The target was a DUF1036 domain-containing protein from Cyanophyceae, and the sequence used may represent a single domain of it.

Target sequence: MKLKILGSAAIATITGVFMSSLGLVFTAPARADFVVCNRAAKKAFVAVSWTDPQGQTWSRGWLQLQPGACGSALKTRVSNAEIGVYAETLSGGIVAGNTRRCVIWVQVEPSWNIREAGNPTRCQGKGREMKAFEMIRTGSSPDYTYEVFD

The binder was a helical minibinder of 91 residues.

Starting sequence: MEEDIKDLKDALESMIKKSKGDPEFQKELKEALKKYKKSPLDVENLKKVVKKAADAYEKFKKKHKGSELRKKFSVIYERAFKRLAIALGMV

Modelled complex:
Amino acid sequence: MKLKILGSAAIATITGVFMSSLGLVFTAPARADFVVCNRAAKKAFVAVSWTDPQGQTWSRGWLQLQPGACGSALKTRVSNAEIGVYAETLSGGIVAGNTRRCVIWVQVEPSWNIREAGNPTRCQGKGREMKAFEMIRTGSSPDYTYEVFD
Amino acid sequence: MEEDIKDLKDALESMIKKSKGDPEFQKELKEALKKYKKSPLDVENLKKVVKKAADAYEKFKKKHKGSELRKKFSVIYERAFKRLAIALGMV
């Protein structure tokens, strides 16, 4: 009888009866985030907007993505949520919709978070402006990937 | 500063590629790109490049009022040219 599984020492408590599809052998930690991938020809600048569990509306930017790159725009569970996206690319792509949220357009770095992002009277400061976000309804998964095109 | 300069080059290339329908504007952008390439890191040259592109873009805006192309170019221009102009102390 040979039990040649070197990895079995690391899973020492598992008896052979447990070996079928073990779906529990090793699962990557579930990611709970809103990921944006840049499928445009040039750099993308991305802002996102969300409503927290207390009902407060936020916006965050700018996530800067080189062509082909992906990045996490919001690190939280996004199942059954509504997430706003506004994006611009240096190759002429625009992601926009009908929901106005405040951004600090001129401030690319450092990143920023804006509380009460849906309130235009709070968007009067220097470099701030309301942009029209596309609202995305997420599914039941705790994560979501959004793609930006030209 | 170097990232802003790279963004300027990318913006010029993008606008040139997309401006086949306006040969005069495309020609002015090609001239700006050529001027950029002569001294890509020289601040005084970059100011001239930005001004040349801005002057060309103002004419383009008047010519193409309300077009989808003008919308796309507005975004590219604001992100690359205006931002670099601010970094160079021009505005």
């Amino acid at each position: 009888m040979k039990l040649k599984i070197l990895g079995s020492a690391a899973i020492a408590t598992i008896t052979g009866v447990f070996m079928s599809s073990l779906g529990l052998v090793f699962t990557a930690p579930a990611r709970a985030d809103f990921v944006v991938c840049n499928r445009a020809a040039k750099k993308a600048f991305v802002a996102v907007s969300w409503t927290d569990p207390q009902g407060q509306t936020w916006s965050r930017g700018w996530l800067q993505l080189q062509p082909g790159a992906c990045g996490s725009a919001l690190k939280t569970r996004v199942s059954n949520a509504e997430i706003g996206v506004y994006a611009e690319t240096l190759s002429g792509g625009i992601v926009a919709g009908n929901t106005r949220r405040c951004v600090i357009w001129v401030q690319v770095e450092p990143s920023w978070n804006i509380r009460e992002a849906g309130n235009p009277t709070r968007c009067q400061g220097k470099g701030r402006e309301m942009k029209a976000f596309e609202m995305i309804r997420t599914g039941s998964s705790p994560d979501y990937t959004y793609e930006v095109f030209d | 500063m170097e990232e802003d300069i790279k963004d300027l080059k990318d913006a010029l290339e993008s606008m040139i590629k997309k401006s086949k329908g306006d040969p005069e504007f495309q020609k002015e952008l090609k001239e700006a790109l050529k001027k950029y390439k002569k001294s890509p890191l020289d601040v005084e040259n970059l100011k001239k490049v930005v001004k040349k592109a801005a002057d060309a873009y103002e004419k383009f805006k008047k010519k193409h009022k309300g077009s989808e192309l003008r919308k796309k170019f507005s975004v590219i221009y604001e992100r690359a040219f205006k931002r670099l102009a601010i970094a160079l102390g021009m505005v």

The target site combined strand residues, including Phe45, Trp62, Glu88, Gly92 and Ile94, with loop residues, including Lys42, Lys43, Leu90, Ser91 and Trp105. Binder helix 1 faced the two lysines, Leu90 and Ser91, while helix 4 lay across the strands and reached Trp105. All structures and binding outcomes were computed, and none was measured. Each variant was compared with the parent sequence, the best design up to that point.

With Asp10Asn and Glu13Ala, the binder was predicted to bind far more loosely. Both helix 1 carboxylates had formed salt bridges with target Lys42, and the variant could not be placed reliably on the target. Removing both charges together may have left that lysine without a partner.

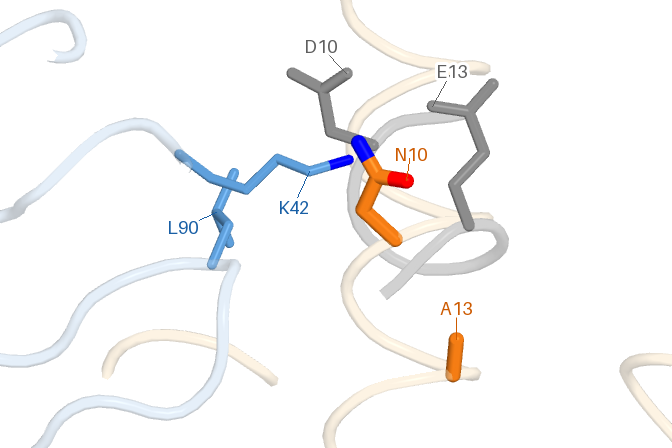
Asp10Asn and Glu13Ala near target Lys42 and Leu90, with old side chains in gray, new ones in orange and target residues in blue. Dashes in these pictures mark polar contacts in a single prediction; the text follows the consensus of the predictions, so the two can differ.

Lys72Arg raised the predicted affinity and was carried forward. The helix 4 lysine had only grazed target Gly92 and Ile94, whereas arginine hydrogen-bonded to the Gly92 backbone, and binder Lys71 gained contact with target Ile94. The guanidinium group, with its longer reach and multiple donors, probably suited the exposed backbone at this glycine.

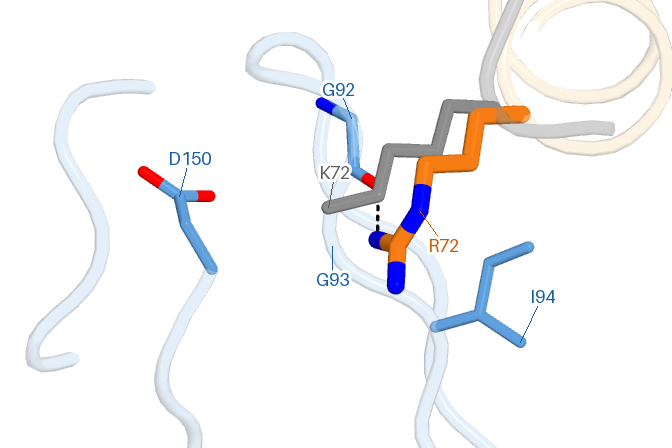
Lys72Arg with target Gly92, Gly93, Ile94 and Asp150.

Modelling of Ser14Tyr, Lys18Ser and Arg79Trp indicated severely impaired binding, with no dependable pose. Binder Ser14 had hydrogen-bonded to the target Leu90 backbone, and Lys18 had brushed target Ser91. Arg79, in helix 4, had lain against target Phe45, Trp62 and Trp105 while forming a salt bridge with Glu88. Tryptophan could not supply that charge, although the three mutations were not separated.

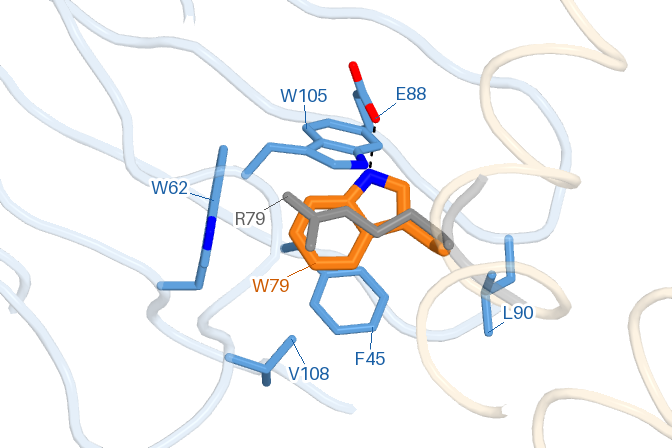
Arg79Trp with target Phe45, Trp62, Glu88, Leu90, Trp105 and Val108.

Predicted binding improved after Asp10Ala, Ile86Tyr and Val91Ile, and all three entered the parent sequence. Binder Ile86 had made no stable contact, but tyrosine extended from helix 4 to target Trp105, Val106 and Lys126. Binder Ile91, in the terminal loop, touched Trp105 and Lys126 lightly. Ala10 gave up a salt bridge to target Lys42, while binder Glu78 gained one with target Lys131 but sat near the like-charged Glu88. The added aromatic surface was a plausible, though not isolated, source of the gain.

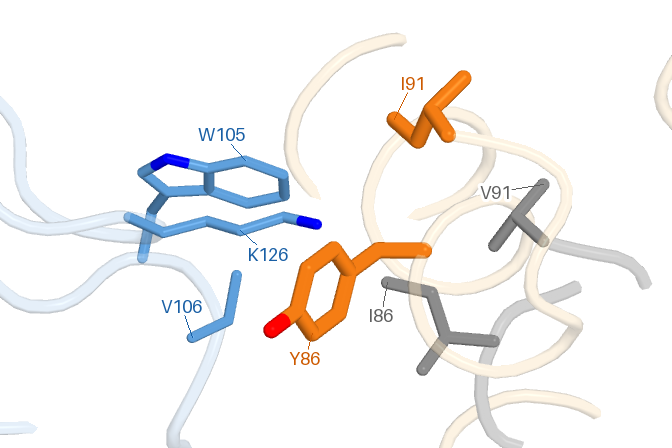
Ile86Tyr and Val91Ile with target Trp105, Val106 and Lys126.

Lys34Glu with Arg79His was predicted to be unfavorable for binding. Binder position 34, in helix 2, made no lasting target contact in either form. His79 lay against target Trp62 and Trp105 but lost Phe45 and Leu90, and a hydrogen bond replaced the salt bridge to Glu88. A shorter, largely neutral side chain was probably a poorer partner for that carboxylate.

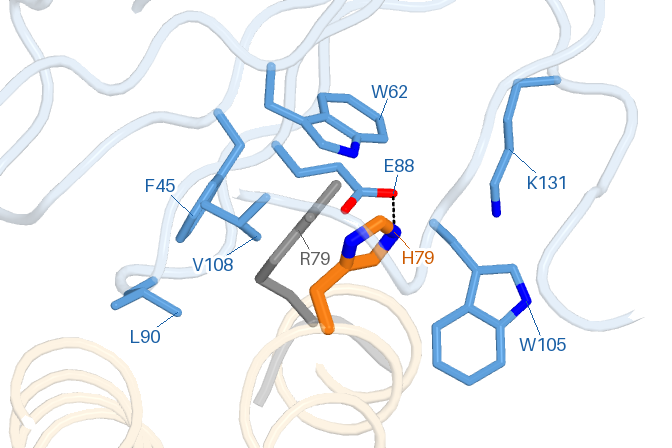
Arg79His with target Phe45, Trp62, Glu88, Leu90, Trp105 and Lys131.

With Arg79His alone, the binder was expected to bind much more loosely. Histidine kept contact with target Phe45 and Trp62, but again lost Leu90 and offered Glu88 only a hydrogen bond. This variant isolated the cost of replacing the arginine. The contacts did not explain why the loss had been smaller alongside Lys34Glu.

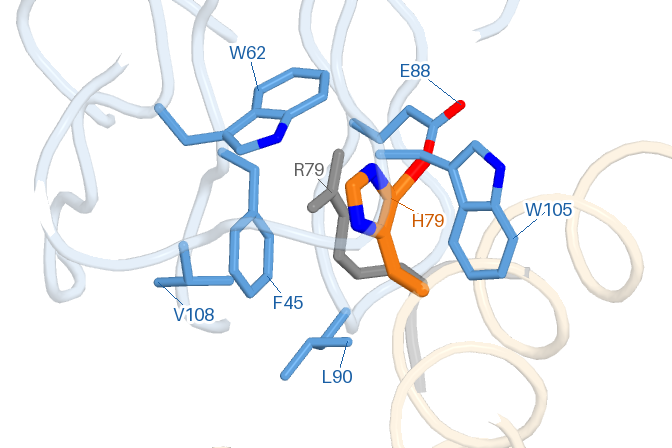
Arg79His with target Phe45, Trp62, Glu88, Leu90, Trp105 and Val108.

Lys18Leu, Val75Ala and Arg79His together lowered the computed affinity. Leu18 made less contact with target Ser91 than lysine had, and Ala75, in helix 4, still met target Glu88 and Ile94 with its smaller side chain. His79 again lacked the Glu88 salt bridge, which likely contributed to the decline.

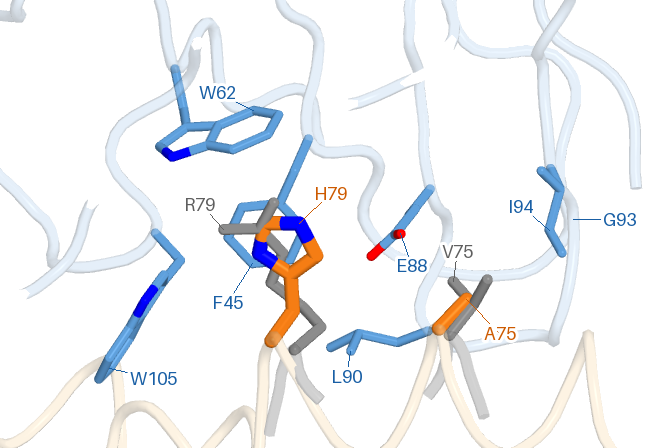
Arg79His and Val75Ala with target Phe45, Trp62, Glu88, Leu90 and Ile94.

The model likewise gave impaired binding for Val75Ala and Arg79His without the mutation at position 18. Both residues made the same contacts as in the preceding variant, and binder Ile76 again lost target Ser91. The retained Lys18 hydrogen-bonded to the Ser91 backbone, but this did not restore the parent's predicted binding.

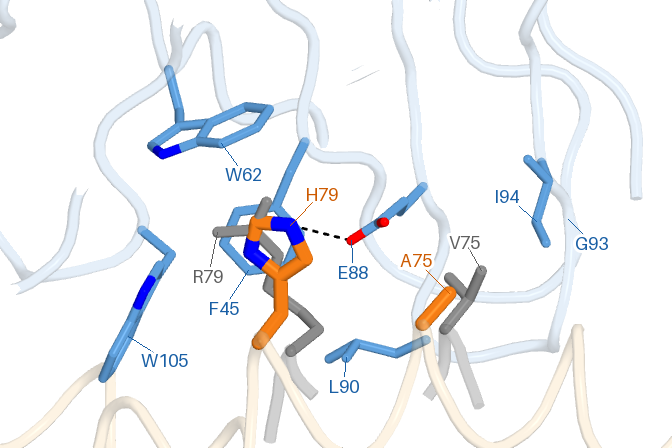
Arg79His and Val75Ala with target Phe45, Trp62, Glu88, Gly93, Ile94 and Trp105.

Predicted binding deteriorated sharply after Ser14Glu and Ala80Glu, and the binder found no well-defined position. Both original residues had been small and close to target Leu90, with Ser14 bonded to its backbone and Ala80 in marginal contact. One or both glutamates may have been too large or too polar for the space beside this leucine.

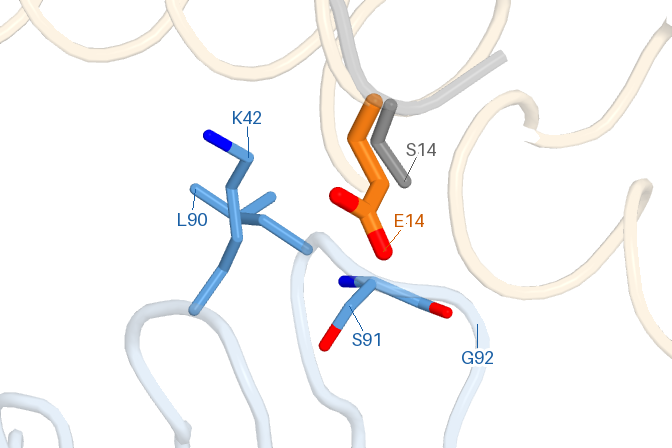
Ser14Glu, overlaid on the parent's pose, with target Lys42, Leu90, Ser91 and Gly92.

Arg79Val with Tyr86His was computed to be highly unfavorable and left the binding mode uncertain. Valine had neither the length nor the charge to pair with target Glu88. Histidine offered a smaller, more polar ring where tyrosine had covered target Trp105, Val106 and Lys126, so two parts of the interface were probably weakened at once.

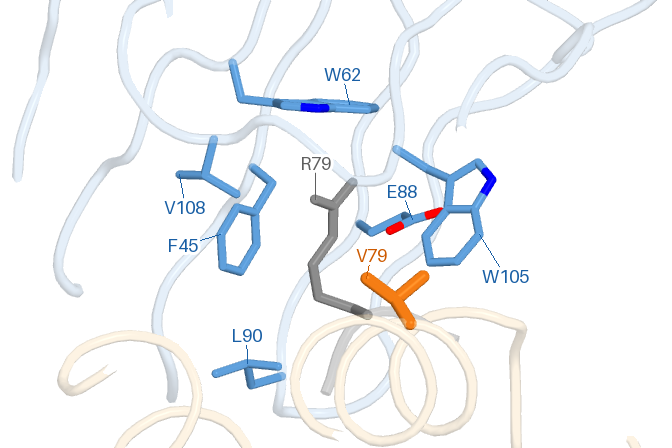
Arg79Val, overlaid on the parent's pose, with target Phe45, Trp62, Glu88, Leu90 and Trp105.

The variant carrying Ser14Phe, Ile76Trp and Arg79Ile was predicted to bind far more weakly, and no reliable complex emerged. Binder Ile76 had fitted against target Leu90, Ser91 and Gly92, where tryptophan may have been too bulky. Phe14 could not make the serine's hydrogen bond, nor Ile79 the arginine's salt bridge.

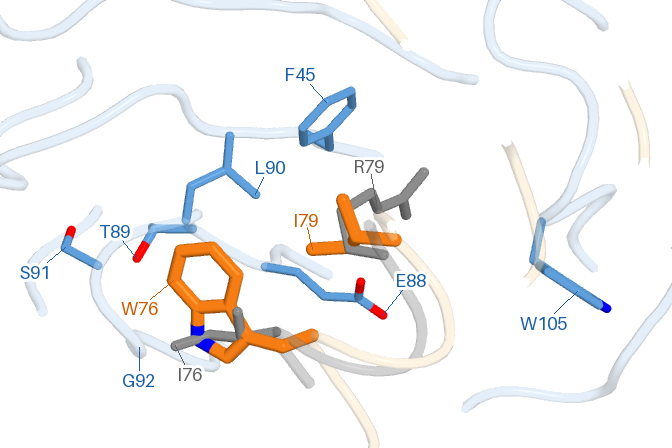
Arg79Ile and Ile76Trp with target Phe45, Glu88, Leu90, Ser91, Gly92 and Trp105.

Asp7Gly and Arg79Lys greatly lowered the expected affinity and gave no trustworthy pose. Binder Asp7 had formed a salt bridge with target Lys43 and contacted Leu90; glycine could do neither and tends to destabilize helices. Lysine kept the charge at position 79 but lacked the flat guanidinium group that suits aromatic neighbors. Either mutation could have been responsible.

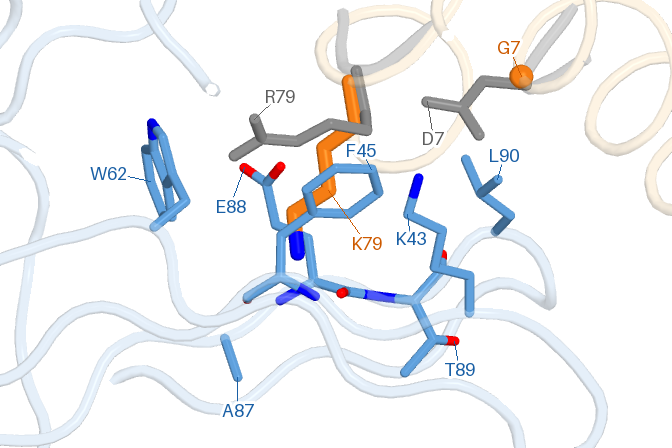
Arg79Lys and Asp7Gly, overlaid on the parent's pose, with target Lys43, Phe45, Trp62, Glu88 and Leu90.

Modelling of Lys82Val showed strongly impaired binding. The helix 4 lysine had rested on target Trp105, whereas valine contacted Val106. The binder shifted, and its Arg72 lost both the hydrogen bond and the packing at target Gly92. The long lysine side chain against the indole ring may have helped hold the helix in register.

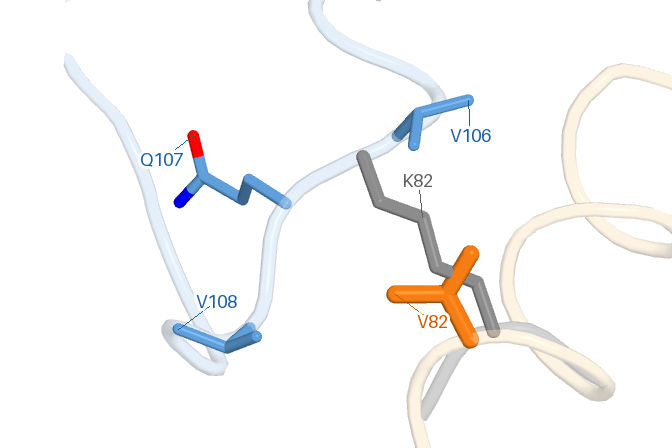
Lys82Val, with the parent overlaid on the variant's pose, beside target Val106, Gln107 and Val108.

Computed binding deteriorated markedly after Ser14Ala, Val75Ile and Arg83Ile, with no credible placement of the binder. Ala14 lacked the hydroxyl that had bonded to target Leu90, and Ile75 added bulk where valine had met target Glu88 and Ile94. Ile83 shortened a helix 4 side chain that had reached target Val106 and Val108. Their individual effects were not resolved.

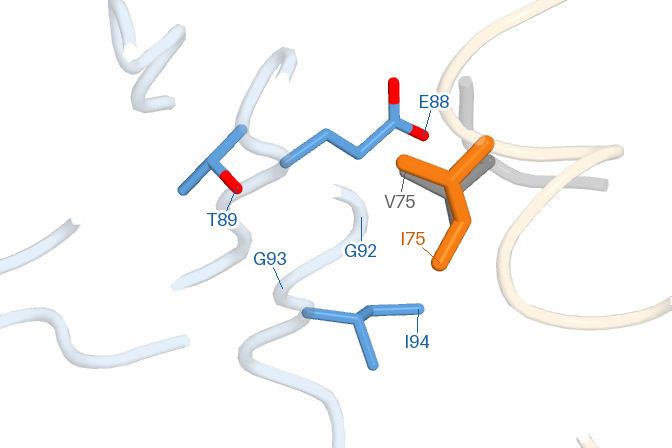
Val75Ile with target Glu88, Thr89, Gly92, Gly93 and Ile94.

Ser14Glu with Tyr36Phe was predicted to be favorable, and this variant became the parent sequence. Glu14 exchanged the hydrogen bond to target Leu90 for packing against Lys42 and Ser91, where its charge may have complemented the lysine. Binder position 36, in helix 2, stayed outside the interface. Binder Val75 gained contact with target Gly92, although Arg72 lost its hydrogen bond there. Neither mutation was tested alone, but the result implicated Ala80Glu in the earlier loss with Ser14Glu.

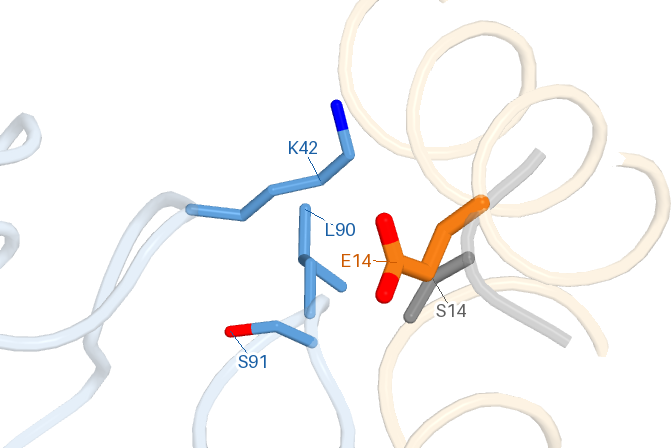
Ser14Glu with target Lys42, Leu90 and Ser91.

With Val75Ala alone, the binder was predicted to bind much more loosely. Alanine still reached target Glu88 and Ile94 but no longer Gly92, suggesting that valine's two methyl groups filled space against the strand. The contacts did not explain why this mutation had appeared to soften the effect of Arg79His in the earlier parent.

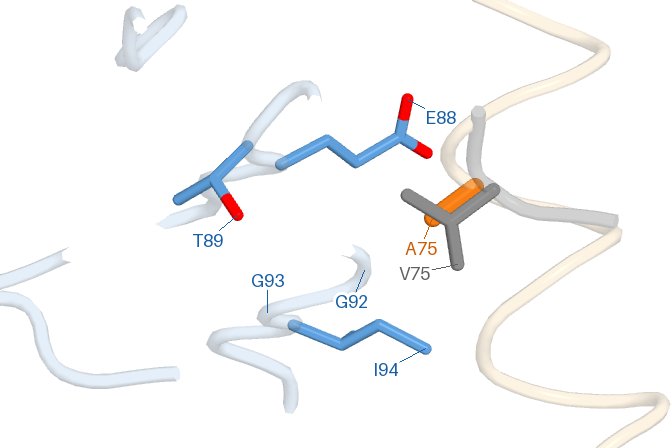
Val75Ala with target Glu88, Thr89, Gly92, Gly93 and Ile94.

Glu14Tyr, Lys82Gln and Tyr86Ile lowered the predicted affinity substantially and left the pose unresolved. They removed the acidic residue beside target Lys42, the lysine on target Trp105 and the aromatic ring against target Val106 and Lys126. Any of these losses could have contributed.

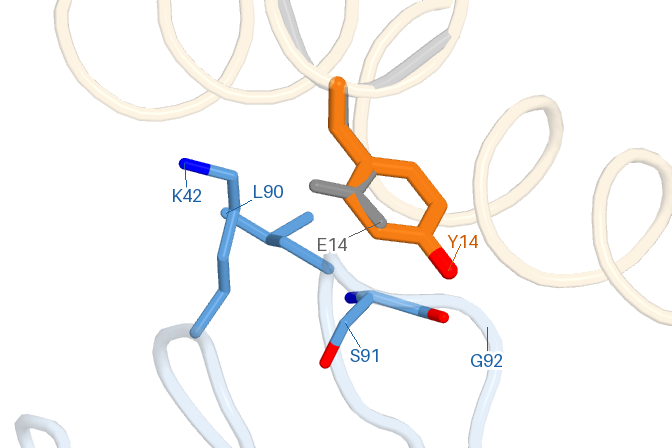
Glu14Tyr, overlaid on the parent's pose, with target Lys42, Leu90, Ser91 and Gly92.

The best design overall carried Asp10Ala, Ser14Glu, Tyr36Phe, Lys72Arg, Ile86Tyr and Val91Ile. It was predicted to bind far better than the starting design, with a confidently modelled interface.

Final sequence: MEEDIKDLKAALEEMIKKSKGDPEFQKELKEALKKFKKSPLDVENLKKVVKKAADAYEKFKKKHKGSELRKRFSVIYERAFKRLAYALGMI

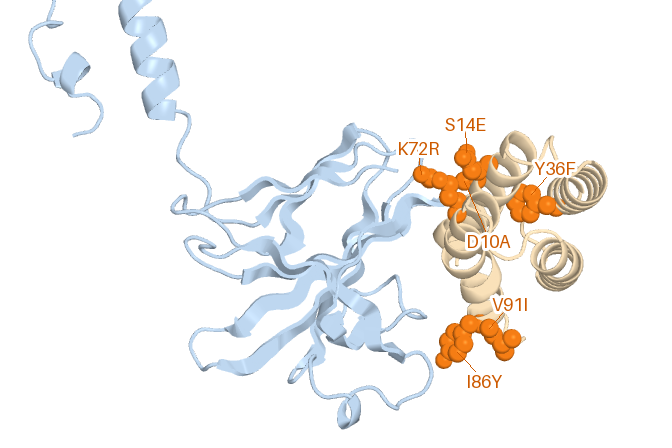
The final complex, with the target in pale blue, the binder in pale orange and side chains that differ from the start as orange spheres.

The predictions favored an interface carried mainly by binder helix 4. At its center was Arg79, paired with target Glu88 and packed against Phe45, Trp62 and Leu90. Every variant that replaced it fared worse, although only histidine was tested alone. Single mutations also supported arginine at binder position 72 beside target Gly92, valine at 75 against the strand and lysine at 82 on target Trp105. Less direct evidence favored Ile76 against target Leu90 through Gly92, Arg83 against target Val108 and Tyr86 against target Val106 and Lys126.

On helix 1, the preferred design placed acidic Glu3 and Asp7 against target Lys43 and Glu14 beside target Lys42, while alanine was tolerated at position 10. The predictions argued against shortening the side chains at binder positions 75, 79 and 82. With less certainty, because these mutations came only in combinations, they also disfavored aromatic residues at 14 or 76, glutamate at 80 and removal of both acidic partners of target Lys42.